The target is gentisate 1,2-dioxygenase from Pseudomonadota.

Target sequence, possibly a single domain: MQLLPKGFASRVARTTDSTIYHVVEGSGQVTIGNETFHFTAKDIFVVPTWHGVSFQTTEDTVLFSFSDKPVQEALGLFREARY

Starting nanobody, numbered sequentially along the chain: QVQLQESGGGLVMTGGSLRLSCAVSGRISSNIAMAWFRQAPGKEREFVSGMNWDTGGTYSADSVKDRFTISRDKTKNTVYLQMNSLKPEDTAVYYCAAAFYDDYILLDRLDEYDYWGQGTQVTVSS

This is the structural model for those sequences.
């Protein structure tokens, strides 16, 4: 579970895992690859493997996420790039 | 190192519009945030609007979010502030600011920004 204050903006990064995000509360936007999606409370979205992702919040935001990262790390497959 | 130069300020009537520009020169790399702040006489400098340069994502102060829009043109290395429905309380010196950040930035925090322009005066008459 992640807590992001309003006005948060992250650098673009991509990882080899695939992650499902659940917006518990808050609002903002997520940029996945070349597309930008607006989110609000109760939204669910997926960041597929090796897609650039950046978060930006407009309200205090609580995210819950699930990924296959632990499996990839156990197999030596996890990779990350930061932009 | 970047240098910032604002332009587009002036005198405008209540209800009018202005577009501010901020020319960005010098070394521009990834992970830069751009913002507009303003300072009215006798008041502290306050956040107006900011953006993630790379993604174009924006965040604006509640007092202006329905009237002001920050944008950028990467080919011109320029940041804009479109100000609509101007009110006398918008009268201030407007400053362009820039910050390089590592993993993240809080766009509305004045102490995040290391580079500042000289400011451009906006005066809204009634």
């Amino acid at each position: 579970m992640q807590l992001l204050p309003k006005g948060f903006a992250s650098r673009v990064a991509r990882t080899t895992d695939s992650t499902i995000y659940h917006v518990v509360e808050g609002s903002g936007q997520v940029t996945i690859g070349n597309e930008t999606f607006h989110f609000t409370a109760k939204d669910i979205f997926v960041v597929p493997t090796w897609h650039g992702v950046s978060f930006q919040t407009t309200e205090d935001t609580v995210l819950f996420s699930f990924s296959d990262k632990p499996v990839q790390e156990a197999l030596g497959l996890f990779r990350e790039a930061r932009y | 190192q970047v240098q910032l130069q604002e332009s587009g300020g002036g005198l405008v009537m209540t209800g009018g519009s202005l577009r501010l520009s901020c020319a960005v020169s010098g070394r521009i790399s990834s992970n830069i945030a751009m913002a507009w702040f303003r300072q009215a006489p006798g008041k502290e400098r306050e956040f107006v609007s900011g953006m993630n340069w790379d993604t174009g994502g924006t965040y604006s102060a509640d007092s202006v979010k329905d009237r002001f829009t920050i944008s950028r043109d990467k080919t011109k290395n320029t940041v804009y502030l479109q100000m609509n429905s101007l009110k006398p309380e918008d009268t201030a010196v407007y400053y362009c600011a820039a910050a390089f950040y590592d993993d993240y930035i809080l766009l509305d925090r004045l102490d995040e920004y290391d580079y500042w322009g000289q400011g451009t005066q906006v005066t809204v008459s009634s």

All structures and outcomes here come from computational predictions of the binding interface, not from measurements.

What happens when the starting nanobody, our reference, takes Y59P/L106V, in CDR2 and CDR3?

Result: A large predicted loss. In the reference, binder Y59 lies against target K6, G7 and T58, and binder L106 against target P5 and F8. Both replacements offer less surface, but the mutant cannot be placed reliably, so neither can be singled out.

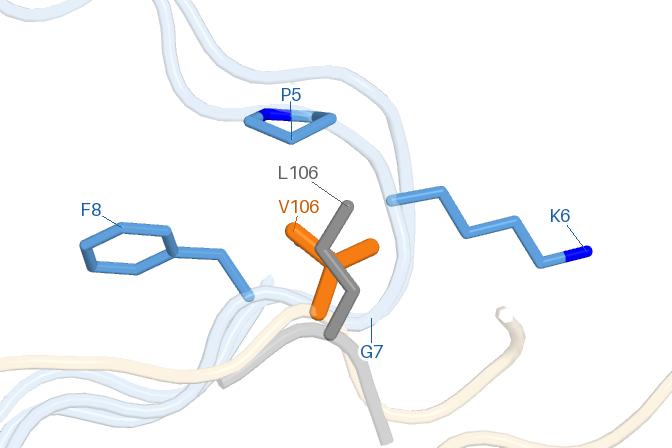
L106V is shown near target P5 and F8, with the old side chain gray, the new one orange and target residues blue. Here and below, any dashes link polar atoms that lie close in one sampled model; only those that persist from model to model count as bonds in the text.

How does I105F/L106N fare in CDR3?

Result: This mutant is predicted to bind much worse, and its position is uncertain. Binder I105 normally makes a backbone hydrogen bond with target A9. A bulky ring there, or a polar asparagine facing target P5 and F8, could plausibly disturb the loop.

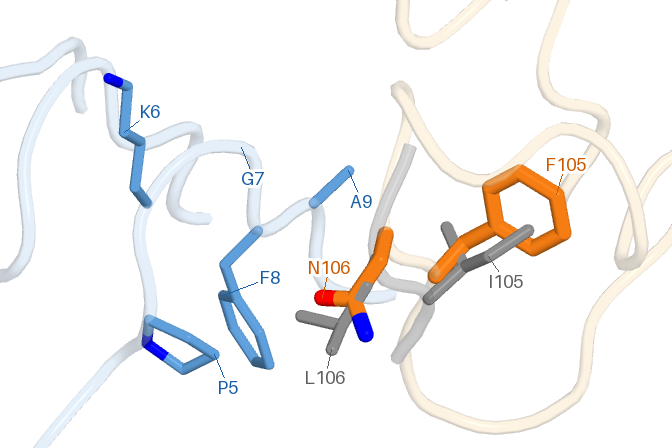
I105F/L106N is shown with target P5, F8 and A9.

What about T58L in CDR2, together with L106A?

Result: The pair brings a predicted loss. Binder residue 58 moves its backbone hydrogen bond from target Q56 to Q29, and other contacts shift nearby. The short alanine at 106 still meets target F8 but no longer reaches P5, which suggests some lost hydrophobic burial.

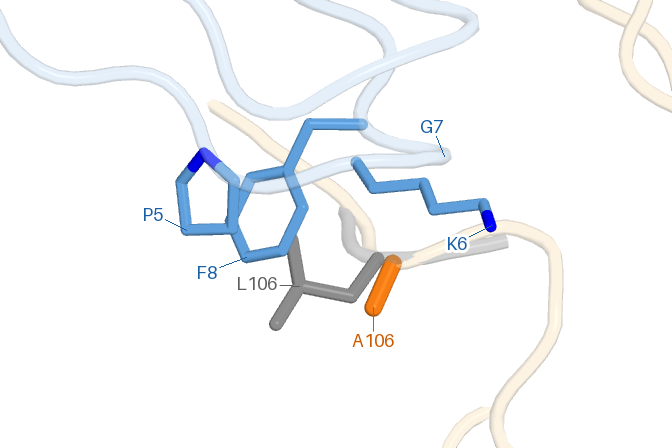
L106A is shown with target P5 and F8.

Where does N31W/T55S, in CDR1 and CDR2, leave the design?

Result: It is predicted to bind worse. Like the asparagine, binder W31 touches target R11 and bonds to the backbone of target Y83, and it adds target V12. Binder residue 55 only grazes the target either way. These contacts do not explain the loss.

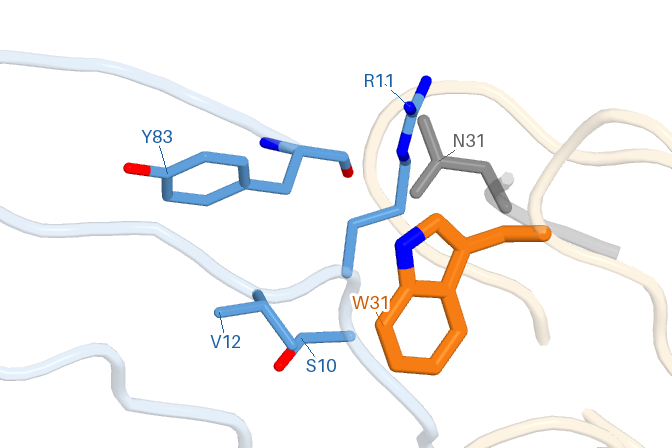
N31W is shown with target R11, V12 and Y83.

What do two glutamates do, as N31E/D102E in CDR1 and CDR3?

Result: They give a predicted loss. Binder E102 keeps the backbone hydrogen bond to target R11 but loses the aspartate's salt bridge, perhaps because the longer chain misplaces the charge. Binder E31 bonds to the target backbone at V12 instead of Y83.

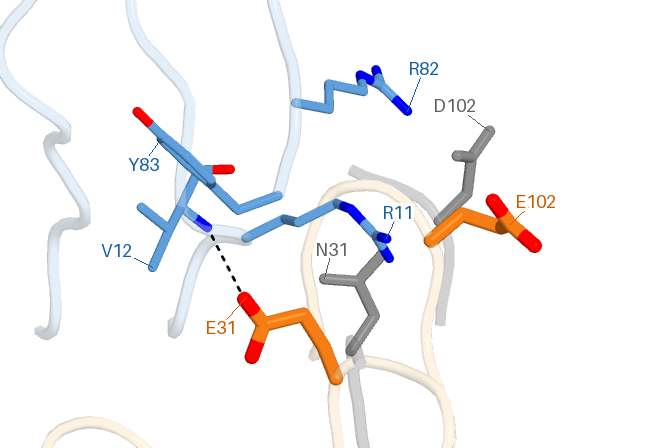
N31E/D102E is shown with target R11, V12 and Y83.

How does CDR2 respond to N52L/G57R?

Result: The predicted loss is large, with no dependable placement on the target. In the reference, binder N52 hydrogen-bonds to the backbone of target S10, and the backbone of binder G57 to target Q56. Leucine has no polar group for the first bond, and arginine may crowd the second.

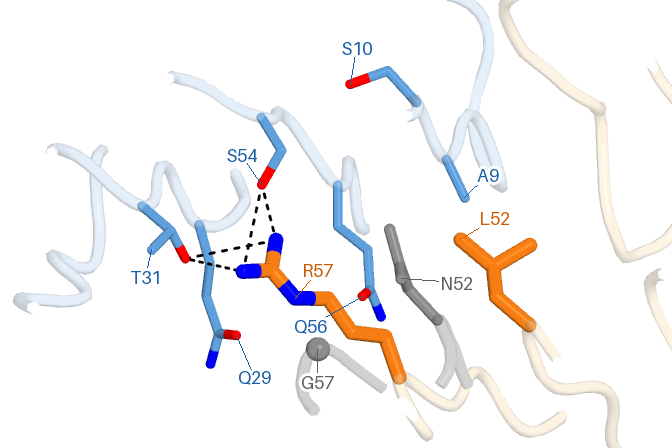
N52L/G57R is shown with target S10, Q29 and Q56.

What if Y59P is paired with I105V in CDR3?

Result: Predicted binding is far worse. Binder V105 preserves the backbone bond with target A9, whereas binder P59 keeps only target G7, giving up K6 and T58. Proline is the likelier culprit, since it has little reach and constrains the backbone, though it is never tested alone.

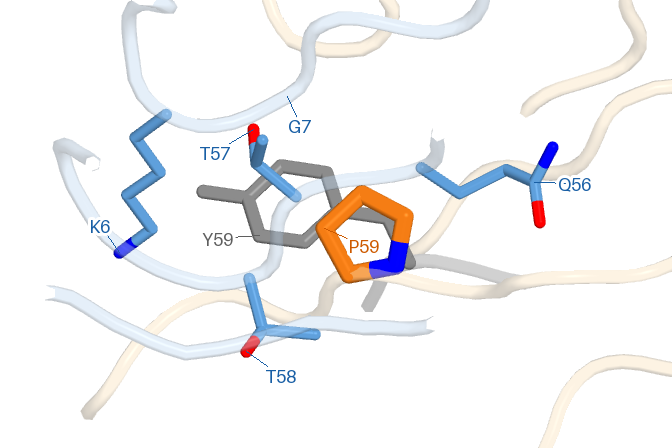
Y59P is shown with target K6, G7 and T58.

What comes of G57N in CDR2 with L107F in CDR3?

Result: A predicted loss. Binder residues 57 and 107 keep their backbone bonds to target Q56 and G7, respectively, and both now press against Q56. Meanwhile, binder N52 and Y104 lose target S10, and binder Y101 loses target R11. The added bulk may displace the neighbors.

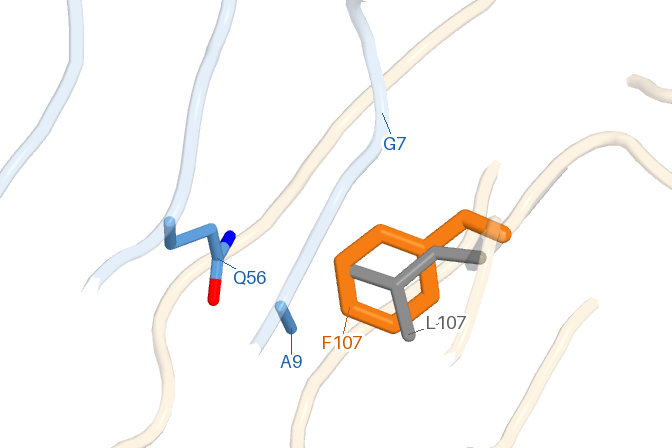
L107F is shown with target G7, A9 and Q56.

And Y104L/I105R, side by side in CDR3?

Result: This pair is predicted to bind far worse, and no trustworthy complex emerges. Binder Y104 had rested against target F8 and S10. Removing its ring, or putting a long charged chain where binder I105 pairs with target A9, might unsettle this stretch.

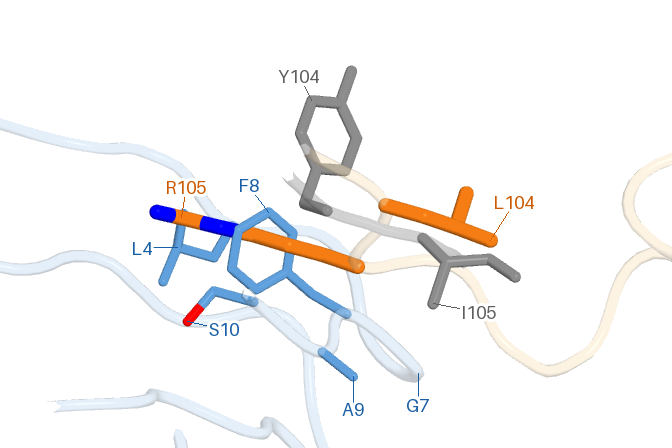
Y104L/I105R is laid onto the reference pose near target F8, A9 and S10.

What is the effect of S30R/Y101F, in CDR1 and CDR3?

Result: A predicted gain, and this mutant becomes the reference. Binder F101 lies against target R11 as the tyrosine did, so the hydroxyl appears dispensable. Binder S30 only brushed target Y83, and R30 makes no lasting contact. The contacts leave the gain unexplained, and neither change can claim it alone.

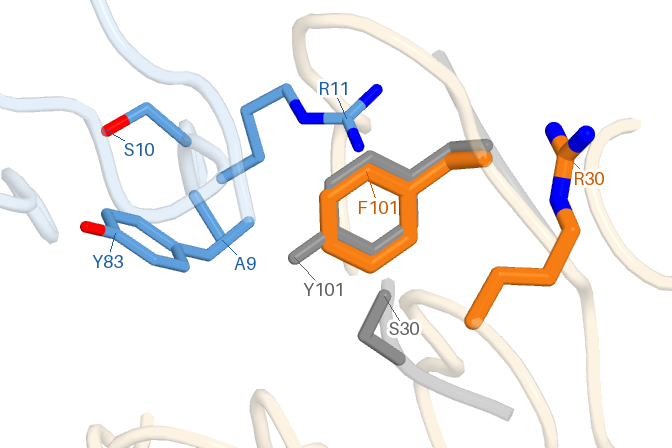
S30R/Y101F is shown with target R11 and Y83.

With S30R/Y101F carried forward, how does N31S/L107F do?

Result: It is predicted to bind worse. The shorter serine at binder position 31 loses the bond to target Y83 and hardly reaches target R11. Binder F107 keeps its backbone bond and adds packing against target G7, but binder N52 again loses target S10. New contacts from binder T55 apparently do not compensate.

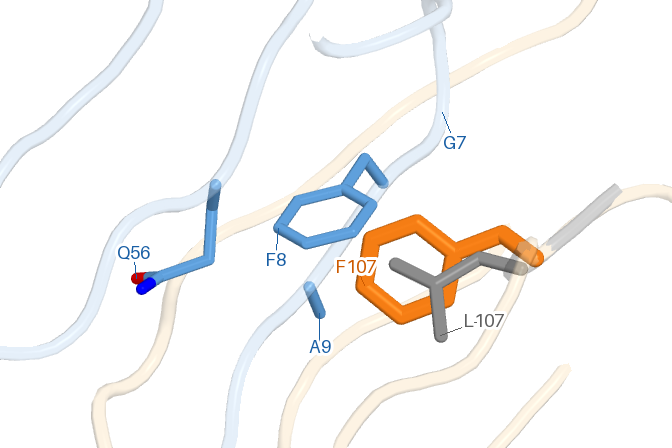
L107F is shown with target G7, A9 and Q56.

What happens with adjacent tyrosines in CDR2, G57Y/T58Y?

Result: The outcome is a predicted loss. In the current reference, both binder positions merely skim the target. Binder Y57 now meets target A9, Q29 and Q56 and bonds to the backbone of target T57. However, binder Y58 finds no stable partner, and binder Y59 loses target T58. Giving up glycine's flexibility may cost more than the new contacts return.

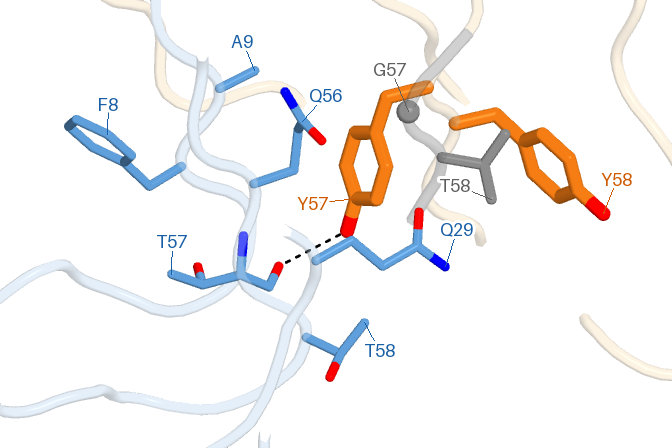
G57Y/T58Y is shown with target A9, Q29, Q56 and T57.

How does CDR3 take I105P/L107W?

Result: A large predicted loss follows, and the binding position is unresolved. Binder I105 and L107 normally pair with the backbone of target A9 and G7, like one strand beside another. Proline lacks the amide hydrogen such pairing often uses, and tryptophan may be too large beside A9.

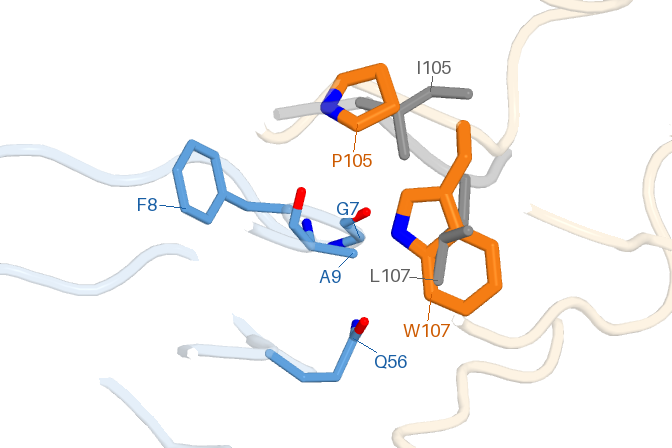
I105P/L107W is laid onto the reference pose near target G7 and A9.

What about replacing two CDR3 aspartates, with D103N/D108L?

Result: The mutant is predicted to bind much worse and has no reliable placement. Binder D103 forms a salt bridge with target R82, which neutral asparagine cannot reproduce. Binder D108 makes only glancing contact with target K6, so the missing bridge is the more obvious suspect, although leucine may contribute.

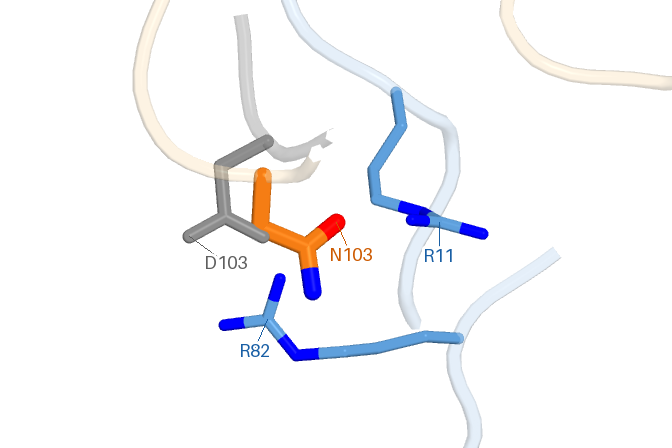
D103N is laid onto the reference pose near target R11 and R82.

How does N52G/L106F compare with the reference?

Result: It shows a predicted loss. Glycine at binder position 52 gives up the bond to target S10 and leaves CDR2 without a steady contact there. Binder F106 covers target P5 and F8 as leucine did. The visible damage is therefore at 52, though the ring's own effect is unknown.

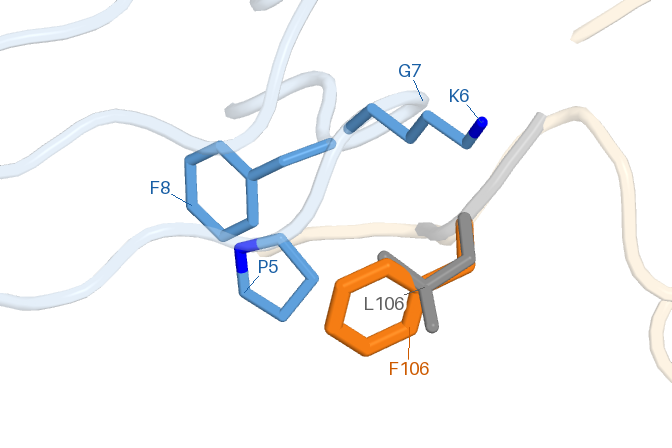
L106F is shown with target P5 and F8.

What does D102R/L107I do in CDR3?

Result: Predicted binding becomes far worse. Binder I107 retains leucine's contacts with target G7 and A9. Binder R102, however, loses the backbone bond to target R11, and binder N31 and F101 also let go of R11. Repulsion between the arginines is a reasonable reading.

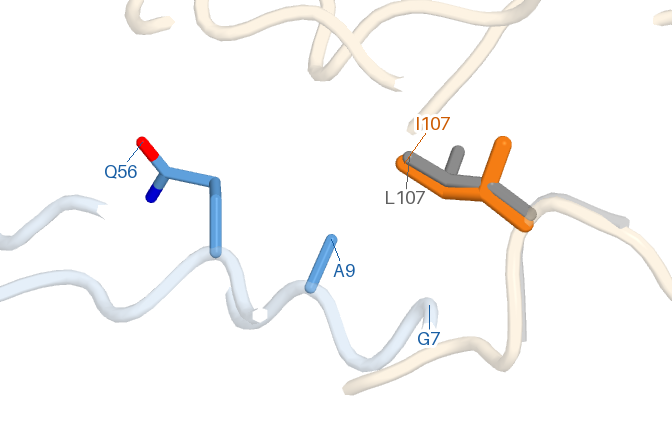
L107I is shown with target G7 and A9.

What follows from Y59D in CDR2 and D103E in CDR3?

Result: Predicted binding is about the same, and the reference stays. Binder D59 gives up target T58 but gains a salt bridge with target K6, to which the backbone of binder S60 now bonds as well. Binder E103 keeps the backbone bond with target R11 and the bridge to R82. Charge pairing may make up for the missing ring.

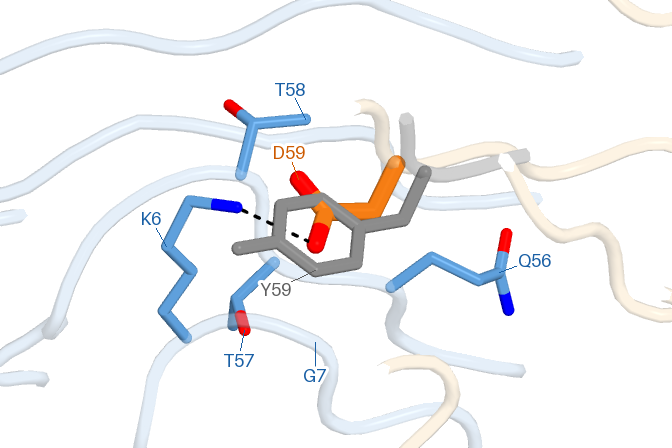
Y59D is shown with target K6, G7 and T58.

How do N31E and G57N behave together?

Result: They produce a large predicted loss. Binder E31 stays against target R11 but loses the bond to target Y83. Binder N57 goes from a glancing contact to packing against target Q29 and Q56, with hydrogen bonds to target T31 and Q56. So fuller contact need not mean a better design, and these contacts do not account for the size of the loss.

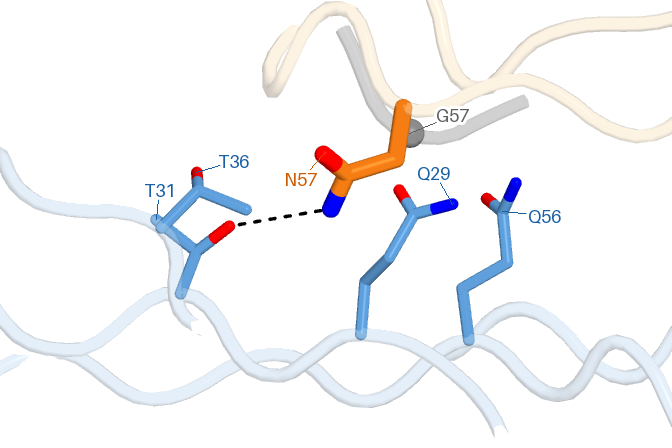
G57N is shown with target Q29, T31 and Q56.

What does N52Y/D108Q bring to CDR2 and CDR3?

Result: It is predicted to bind better and becomes the reference. Binder Y52 trades the bond to target S10 for packing against target A9, R11 and V12 and a bond to V12's backbone. Binder Q108 hydrogen-bonds to the backbone of target K6, which the aspartate scarcely reached, and binder T55 engages target T31 and Q56. Together these seem to outweigh the hydrogen bonds lost from binder N31 to target Y83 and from binder D102 to target R11. Tyrosine offers both surface and a polar tip, which leucine and glycine do not, but the credit belongs to the pair.

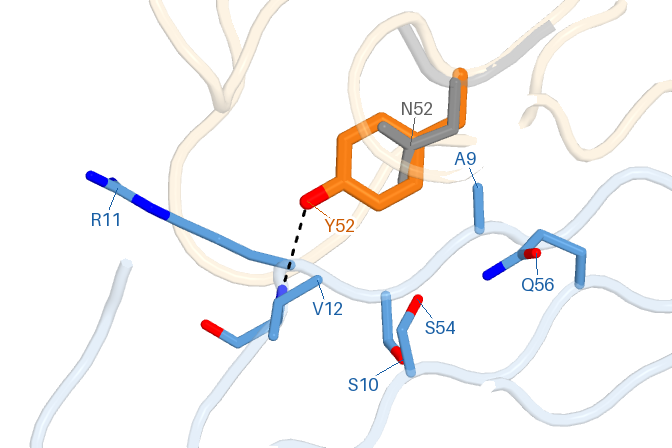
N52Y is shown with target A9, S10, R11 and V12.

The best design overall is this one, S30R/N52Y/Y101F/D108Q, a large predicted gain over the start with a confidently modelled interface.

Final sequence: QVQLQESGGGLVMTGGSLRLSCAVSGRISRNIAMAWFRQAPGKEREFVSGMYWDTGGTYSADSVKDRFTISRDKTKNTVYLQMNSLKPEDTAVYYCAAAFFDDYILLQRLDEYDYWGQGTQVTVSS

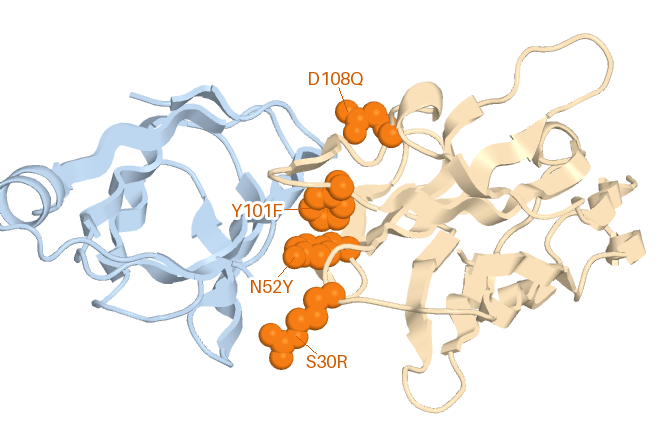
The whole final complex is shown with the target pale blue, the binder pale orange and the changed side chains as orange spheres.

So what does this target want from a binder? The predictions favor a CDR3 that runs along the target's backbone, with binder D103, I105 and L107 hydrogen-bonded to target R11, A9 and G7. Binder Y104 and L106 supply an aromatic ring and a medium-sized hydrophobic chain against target F8, with L106 also covering P5.

Around target R11 and R82, they favor acidic side chains. In the final model binder D102 bridges to both arginines and D103 to R82, and glutamate appears tolerable at 103. Binder N31 and F101 lie against target R11, and binder R30 now rests on target Y83.

At the edges, the preferred binder has tyrosine at 52 to cover target A9, R11 and V12, threonine at 55 beside target T31 and Q56, and glutamine at 108 to reach the backbone of target K6. Binder position 59 suits tyrosine, or possibly aspartate paired with K6.

The predictions argue against proline at binder positions 59 and 105, a positive charge at 102, loss of the charge at 103 and bulky rings at 107. Every mutant that replaces binder N31, G57, I105, L106 or L107 is predicted to bind worse, often despite added contacts. Because all changes come in pairs, these preferences for single positions remain inferences.